Substitutions in a minibinder against a Bacillota 3'-5' exonuclease

The target was a 3'-5' exonuclease from Bacillota, possibly a single domain of the protein.

Target sequence: MDKMVLIDLETQDFSVKTGIFEVACLAVEDYEIVDRLYLGKEIPGYTGKKNYGFGFYNISRDQECIRKFQAFMQKYPYPMVAHNCSFDRKFLVYYQWLPEDYPAYCSISAIKKADSTLGSYALNNLVRHFGVAEEVEHTAMSDIENLYKLLKILKPQTWKLLGNHGRN

Starting binder sequence: EEPEYEPAFRELDFDDEQREELMELLDILEEQDPAAGREMRAALRQATDPEDATQFLERLSEHMREASRDDPDLARKWERFFRDFK

Modelled complex:
């Protein structure tokens, strides 16, 4: 797959109702990053660890963030790719950042087909195994850059479109 | 062994520790709310594709938020489970 938008969200729970706190996107053409978008609004004076969305405002309904995201996806009208993409897509659709029928692929499925020998396909295990990083940071931009590096190494040849009514 | 959940565990990409954590959470939920526990076990059996697996985790999150309202030990166990998934 030669054109994709890699997307990572940081959330605080599995429930969409808890919101979106960071969004990172990489527009990728022939496994090269051609553009990026970062959406995150840091809480002033926060002193704790800034991961898993902590230290950031809830941007789920932030109209400036939504417009920037939609403009980015219009500039790069490529399939969405995320690690555990069904999860990220559910949040984006719930808050109307993306339409329900937007083409989406999961990198876990693609990586499993490229290398079926691993015991775990969690991003943290993949980055260690392939020497991309010692650990994930659980921040949107760092995590999506690590996913990019993994995909550039593995170059998966088989991609399964996630089920939805508009794309089956 | 729990063969009825094996397809869901494969879809969720759970190692043995994550499988044990989930089953413990479901046991705790069923002890507190038998109907919710049965509902979530049925949902787990059906969580065999990405969309159903995501739905299962979201529904479980809703139940765990309610069950942990006055149970800080359960709340910490749930947070650990979420972070281990992420």
């Amino acid at each position: 797959m030669d054109k994709m938008v890699l997307i990572d969200l940081e959330t605080q729970d599995f429930s969409v109702k808890t919101g979106i706190f960071e969004v990172a996107c990489l527009a990728v053409e022939d496994y090269e990053i051609v553009d990026r978008l970062y959406l995150g609004k840091e809480i002033p004076g926060y002193t704790g660890k800034k991961n898993y969305g902590f230290g950031f405002y809830n941007i789920s309904r932030d109209q400036e963030c939504i417009r920037k995201f939609q403009a980015f996806m219009q500039k790069y009208p490529y399939p969405m790719v995320a690690h555990n993409c069904s999860f990220d897509r559910k949040f984006l659709v719930y808050y109307q950042w993306l339409p329900e029928d937007y083409p989406a692929y999961c990198s876990i499925s693609a990586i499993k087909k490229a290398d079926s020998t691993l015991g775990s396909y969690a991003l943290n295990n993949l980055v260690r195994h392939f020497g991309v990083a010692e650990e994930v940071e659980h921040t949107a931009m760092s995590d999506i850059e690590n996913l990019y590096k993994l995909l550039k190494i593995l170059k998966p040849q088989t991609w399964k479109l996630l089920g939805n009514h508009g794309r089956n | 062994e729990e063969p009825e959940y094996e397809p869901a565990f494969r879809e969720l990409d759970f190692d043995d520790e994550q499988r044990e954590e989930l089953m413990e959470l479901l046991d705790i939920l069923e002890e507190q709310d038998p109907a919710a526990g049965r509902e979530m076990r049925a949902a787990l059996r059906q969580a065999t594709d990405p969309e159903d697996a995501t739905q299962f985790l979201e529904r479980l999150s809703e139940h765990m938020r309610e069950a942990s309202r006055d149970d800080p030990d359960l709340a910490r166990k749930w947070e650990r489970f979420f972070r281990d998934f992420k």

All structures and effects on binding were computed, and none was measured in a laboratory.

Round 1 introduced E58V and F81L. In the binder, helix 4 residue E58 had lain against target S15 and formed a salt bridge with target K90, while F81 in helix 5 had touched target F14. The prediction read as a probable large loss in affinity. No reliable bound structure emerged, so the cost could not be divided between the removed charge and the removed aromatic ring. The starting design remained the running best.

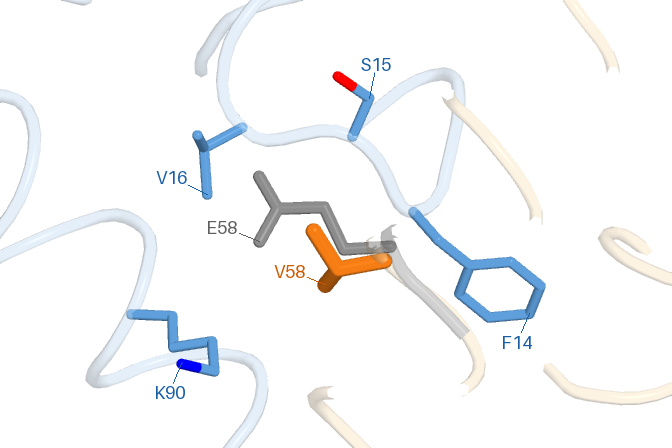
E58V beside target F14, S15, V16 and K90, with the old side chain in gray, the new one in orange and target residues in blue. The close-ups each come from a single predicted structure, whose polar contacts are dashed; the text goes by what most predictions agree on, which may be fewer bonds.

Round 2 paired E58D, at the same salt bridge, with F82N in helix 5, where the phenylalanine had rested on target Q12, D13 and F14. The computed verdict was strongly destabilizing for binding, and the pair was dropped. The binder could not be placed with confidence. Aspartate kept the charge with a shorter reach, whereas asparagine gave up a broad nonpolar face, plausibly the more disruptive change.

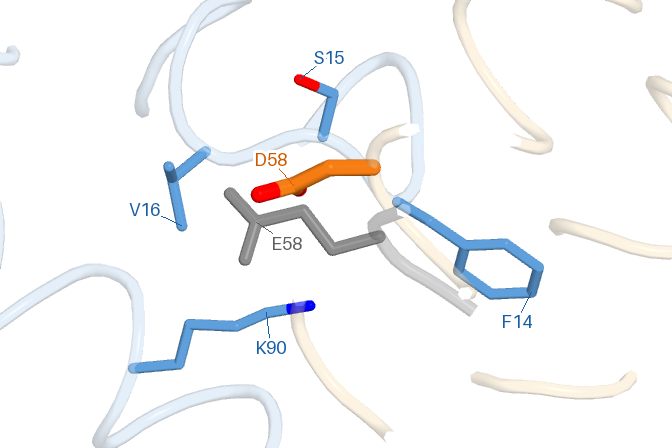
E58D near target F14, S15, V16 and K90.

Round 3 combined L57I in helix 4 with F81L, both original residues having contacted target F14. Much weaker binding was computed, and neither was kept. Both new side chains still reached target F14, but the binder shifted. Despite new contacts elsewhere, binder D13 lost its hold on target Y121, and binder P50 lost its backbone hydrogen bond to target S86. The fit around target F14 may therefore depend on shape as well as hydrophobicity.

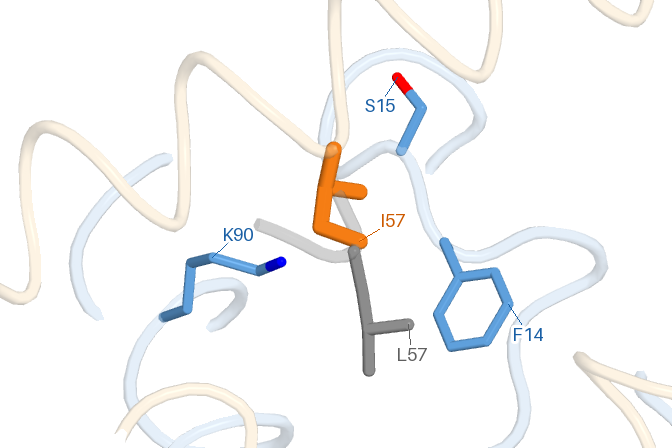
L57I with target F14, S15 and K90.

Round 4 tested P50G and F85L. Binder P50, in helix 4, had touched target L162 and hydrogen-bonded to target S86 through its backbone. F85, in the binder's terminal loop, had leaned on target F14. The result was a far worse predicted binder, with no dependable bound arrangement, and it was set aside. Glycine may have loosened the helix, and leucine may have covered target F14 less well.

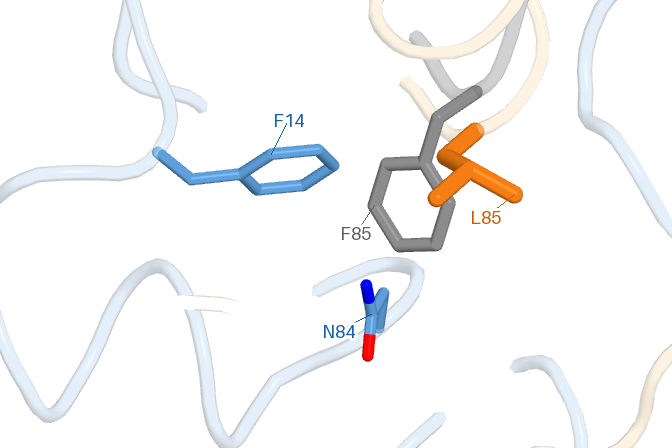
F85L next to target F14 and N84.

Round 5 made D13H and R65Q. The binder's loop residue D13 had touched target Y121 and hydrogen-bonded to its backbone, while R65 in helix 4 had only grazed target D13, S15 and T18. Bearing these substitutions, the binder was predicted to bind more strongly and became the running best. H13 lay against target I108 and hydrogen-bonded to target K112, whereas Q65 stayed peripheral. Binder D15 gained a hydrogen bond to target S120, although those from binder P50 and T54 to target S86 disappeared. A ring able both to pack and to hydrogen-bond probably suited this partly nonpolar site, but histidine was not tested alone.

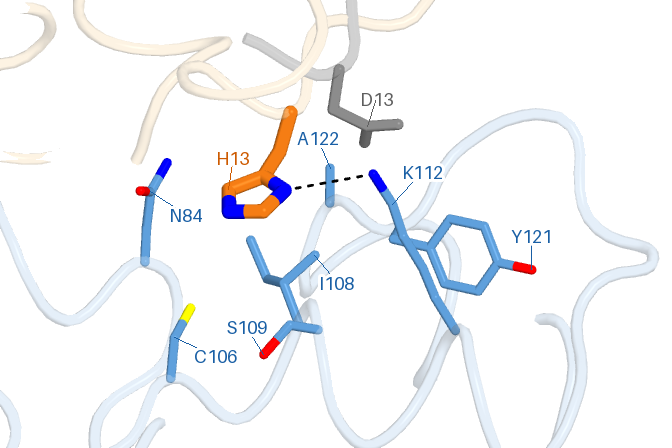
D13H among target N84, C106, I108, S109, K112, Y121 and A122.

Round 6 combined L57I with W78Y in helix 5. Both original residues had contacted target F14, and W78 had also hydrogen-bonded to target D13. By prediction, this variant might well bind less tightly than the running best, and it was not retained. I57 and Y78 preserved those interactions, so the contacts did not explain the decline. The smaller ring or the isoleucine's branching may have fitted less closely.

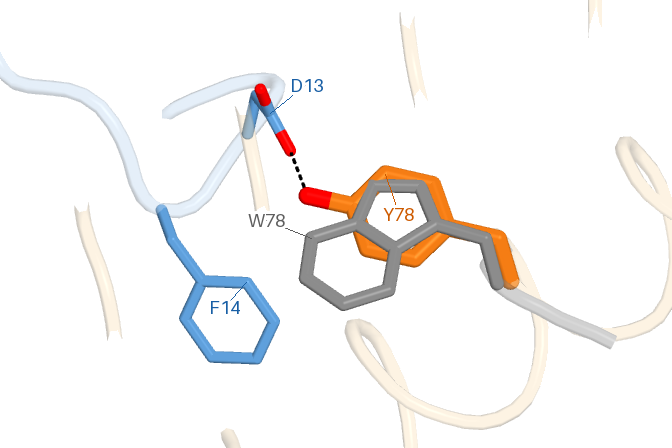
W78Y facing target D13 and F14.

Round 7 introduced R83Y and F85L. Binder R83, in helix 5, had rested on target Y52, and F85 by then touched target F14, N84 and F87. The modelled effect was a probable steep loss in affinity, so the running best stood. No credible complex was obtained. This repeated the outcome of the earlier F85L pair, suggesting a need for the ring, though the accompanying substitutions could have contributed.

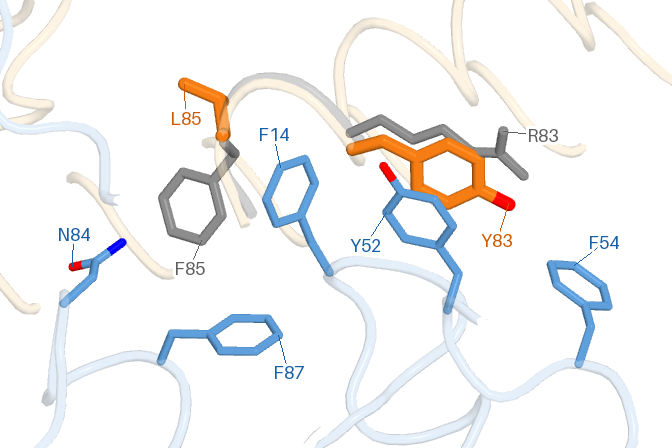
F85L and R83Y with target F14, Y52, F54, N84 and F87.

Round 8 brought together Q46D, T48R and E58G. Binder Q46 in helix 3 and T48 in the following loop had made no persistent target contact, while E58 still touched target S15 and paired with target K90. The set was predicted to be stabilizing for binding and was carried forward. D46 and R48 made no steady contact either, and G58 only brushed the target. However, salt bridges appeared from binder D49 to target R167 and from binder E62 to target K17, and binder T54 regained its hydrogen bond to target S86. The bridge to target K90 was thus dispensable here. Removing that side chain may have let helix 4 settle closer, although the other substitutions could have acted indirectly.

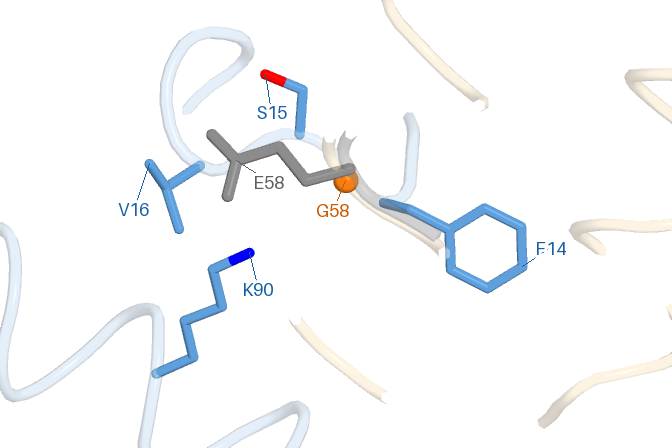
E58G beside target F14, S15, V16 and K90.

Round 9 tested L12A, E51F and R83K. Binder L12, in helix 1, had made a backbone hydrogen bond to target N84. E51 in helix 4 had formed a salt bridge with target R89, and R83 had touched target Y52. The calculation gave far weaker binding, and the set was discarded. K83 stayed on target Y52 and added a backbone hydrogen bond, but A12 and F51 scarcely reached the target. Binder F82 and F85 also lost contact with target F87. Alanine retains the backbone groups, so the leucine side chain may have been holding them in position.

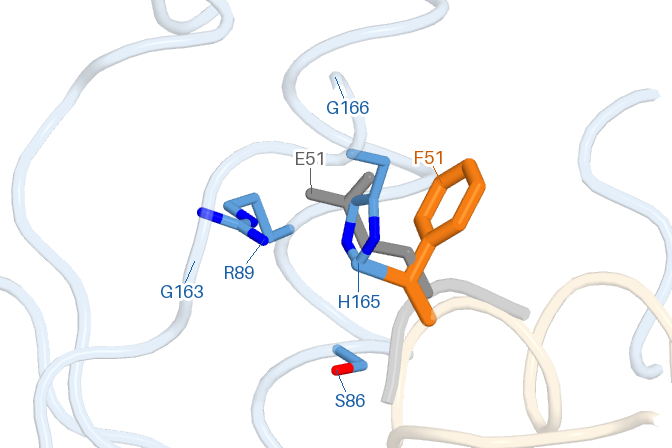
E51F near target S86, R89, G163, H165 and G166.

Round 10 paired L12V, at the backbone bond to target N84, with F85A, at the ring touching target F14, N84 and F87. This made a much worse binder in the prediction and was not adopted. V12 lost the hydrogen bond, as alanine had, and A85 reached only target F14. The bonds from binder H13 to target K112 and binder D15 to target S120 also vanished. The smaller side chains probably left the region around target N84 underfilled.

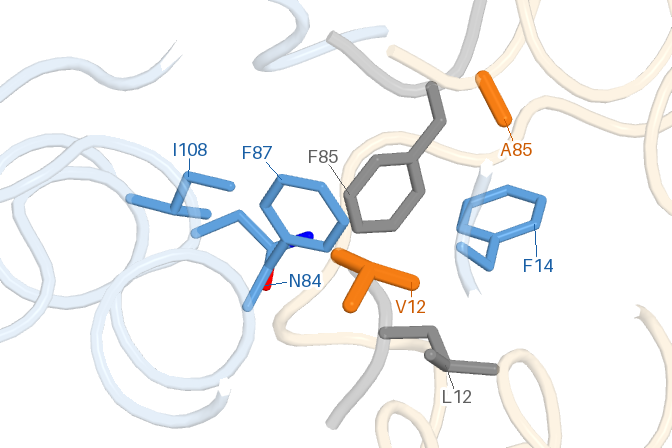
F85A and L12V with target F14, N84, F87 and I108.

Round 11 made P50L and W78R. Binder P50 had touched target L162, and W78 had lain against target D13 and F14, hydrogen-bonding to the former. With these substitutions, the binder was expected to bind far less strongly, and the running best was unchanged. The binder moved, bringing L50 against target N84 and I108 and breaking the contacts of H13 with target I108 and K112. R78 formed a salt bridge with target D13 but no longer covered target F14, suggesting that charge pairing could not replace the aromatic contact.

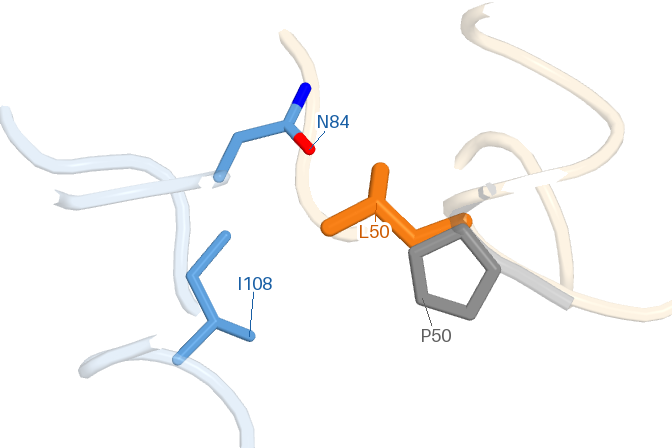
P50L near target N84 and I108, with the two designs superposed.

Round 12 combined H13T, G58T and F82E. Binder H13 had contacted target I108, S109 and K112, G58 had barely met the target, and F82 had spanned target T11 through F14 as well as F87. The variant was predicted to bind much less tightly than the running best and was abandoned. Its position on the target was unresolved. Placing a carboxylate near acidic target D13 and two aromatic rings was a plausible cause, though not an isolated one.

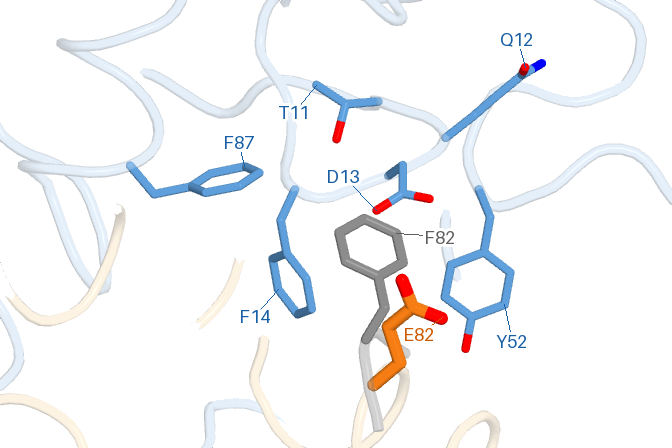
F82E among target T11, Q12, D13, F14, Y52 and F87.

Round 13 introduced W78L and F82H, replacing two binder aromatics that had both touched target D13 and F14. The prediction pointed to a probable loss in affinity, and neither was kept. L78 made no lasting contact. H82 stayed against target Q12, D13 and F14 and hydrogen-bonded to target T11, but no longer reached target F87. The decline was milder than in the rounds containing F82N or F82E, perhaps because a flat ring remained.

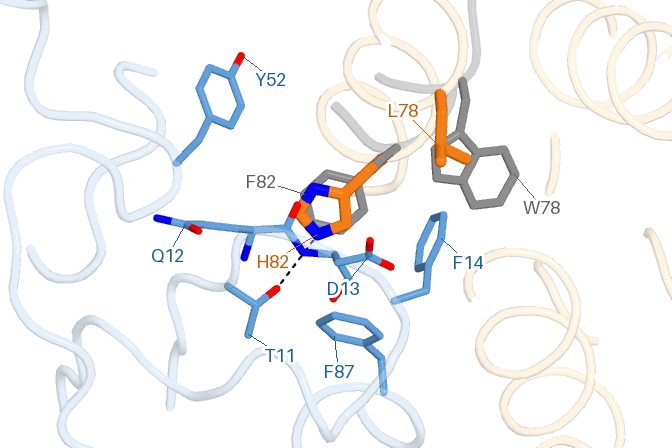
F82H and W78L with target T11, Q12, D13, F14, Y52 and F87.

Round 14 tested L57V, E62D and F85W. Binder L57 had touched target F14, E62 in helix 4 had bonded to target S15 and K17, and F85 had contacted target F14, N84 and F87. The modelled verdict was strongly destabilizing for binding, and the set was rejected. Each new residue kept its predecessor's partners, yet binder D15 lost target S120 and binder D49 lost target R167. The local contacts offered no explanation, but the altered sizes may have strained distant parts of the interface.

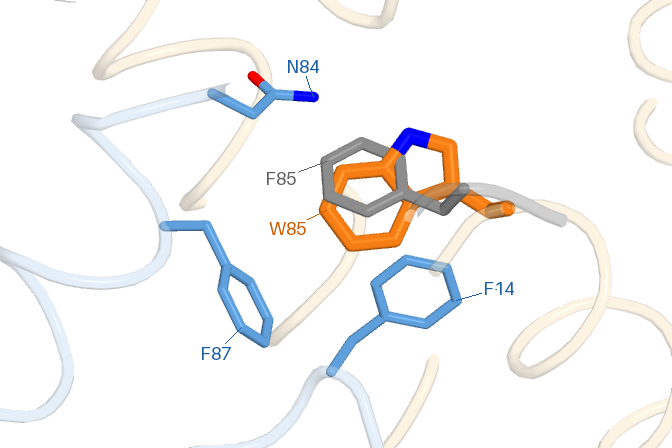
F85W against target F14, N84 and F87.

Round 15 paired D52G with G58M, both in helix 4. Binder D52 had formed a salt bridge with target R167, and G58 had only skimmed target F14, S15 and K90. Far weaker binding was computed, leaving the running best in place. M58 contacted target V16 and K90, but G52 made no steady contact and binder D49 also let go of target R167. Losing that electrostatic anchor probably outweighed the new packing, although methionine may also have crowded the interface.

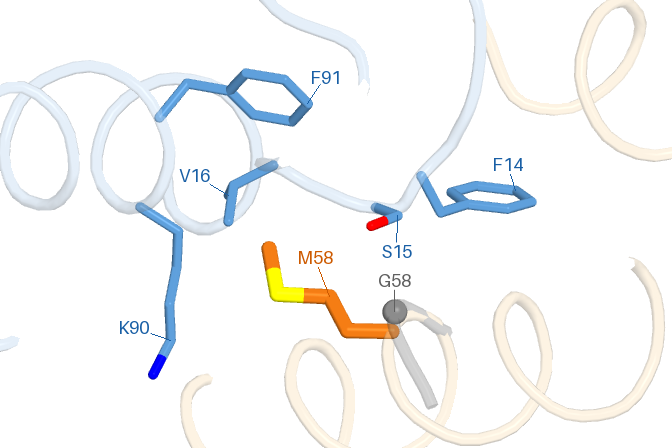
G58M with target F14, S15, V16, K90 and F91.

Round 16 made E11A and T54M. Binder E11, in helix 1, had barely reached target N84. T54, in helix 4, had touched and hydrogen-bonded to target S86 and K90. The pair gave a better predicted binder and became the running best. A11 had no regular contact, while M54 lay against target S86 and F87. A flexible nonpolar side chain reaching the aromatic ring probably more than repaid the lost hydrogen bonds, though E11A may have shared in the gain.

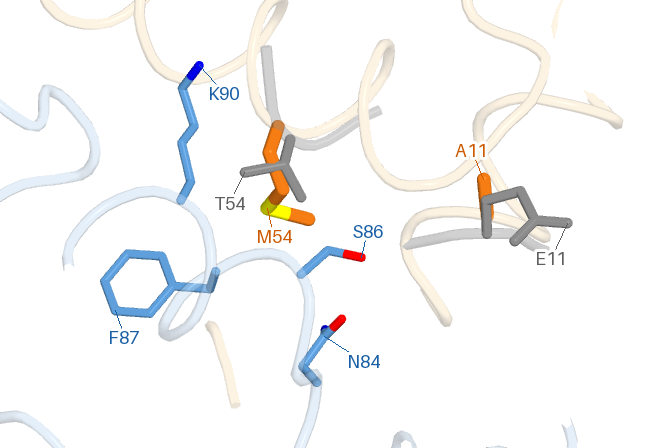
T54M and E11A near target N84, S86, F87 and K90.

Round 17 combined D49N, L57D and F85R. The binder's loop residue D49 had paired with target R167, L57 had touched target F14, and F85 had contacted target F14, N84 and F87. So substituted, the binder was predicted to bind much less strongly, and the changes were not kept. No trustworthy complex formed in the calculation. The likely reasons were a neutralized salt bridge and two charges placed against a hydrophobic patch.

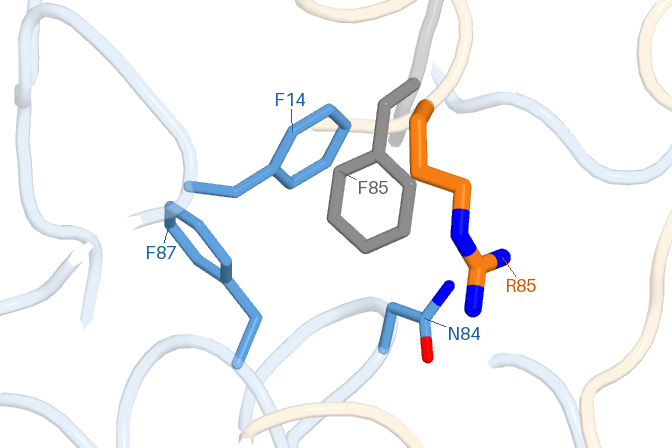
F85R beside target F14, N84 and F87, superposed on the earlier design's position.

The best design overall came from round 16 and carried E11A, D13H, Q46D, T48R, T54M, E58G and R65Q. It had a confidently modelled interface and was predicted to bind far better than the starting design.

Final binder sequence: EEPEYEPAFRALHFDDEQREELMELLDILEEQDPAAGREMRAALRDARDPEDAMQFLGRLSEHMQEASRDDPDLARKWERFFRDFK

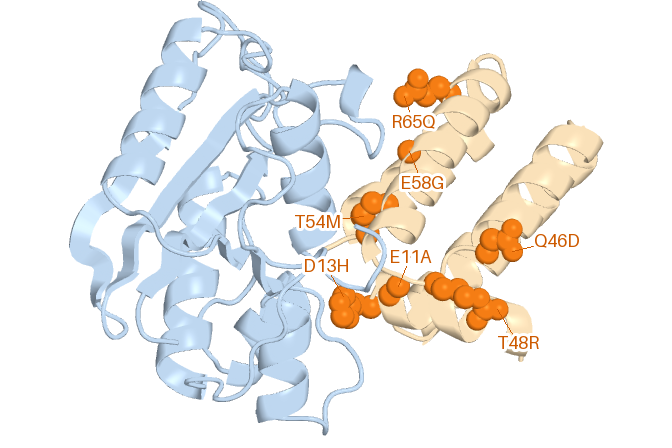
The final complex, with the target in pale blue, the binder in pale orange and side chains differing from the start as orange spheres.

The predictions favored a close-fitting hydrophobic cover over target F14 and F87, supplied by binder M54, L57, W78, F81, F82 and F85. Around it, they favored hydrogen bonds from binder W78, S61 and Q65 to target D13, histidine at binder position 13 for target I108 and K112, and leucine at 12 with its backbone bonded to target N84. Charges were best placed at the rim, with binder D49 and D52 facing target R167, E62 facing target K17, and K86 facing target D8 and D88. The best design also had proline at 50 against target L162 and no side chain at 58.

Because substitutions were always tested in groups, these position-level preferences remained inferences. The predictions argued against shrinking, reshaping or charging the binder residues around target F14, removing the acids near target R167, and accepting a new local contact at the expense of those holding the binder in place.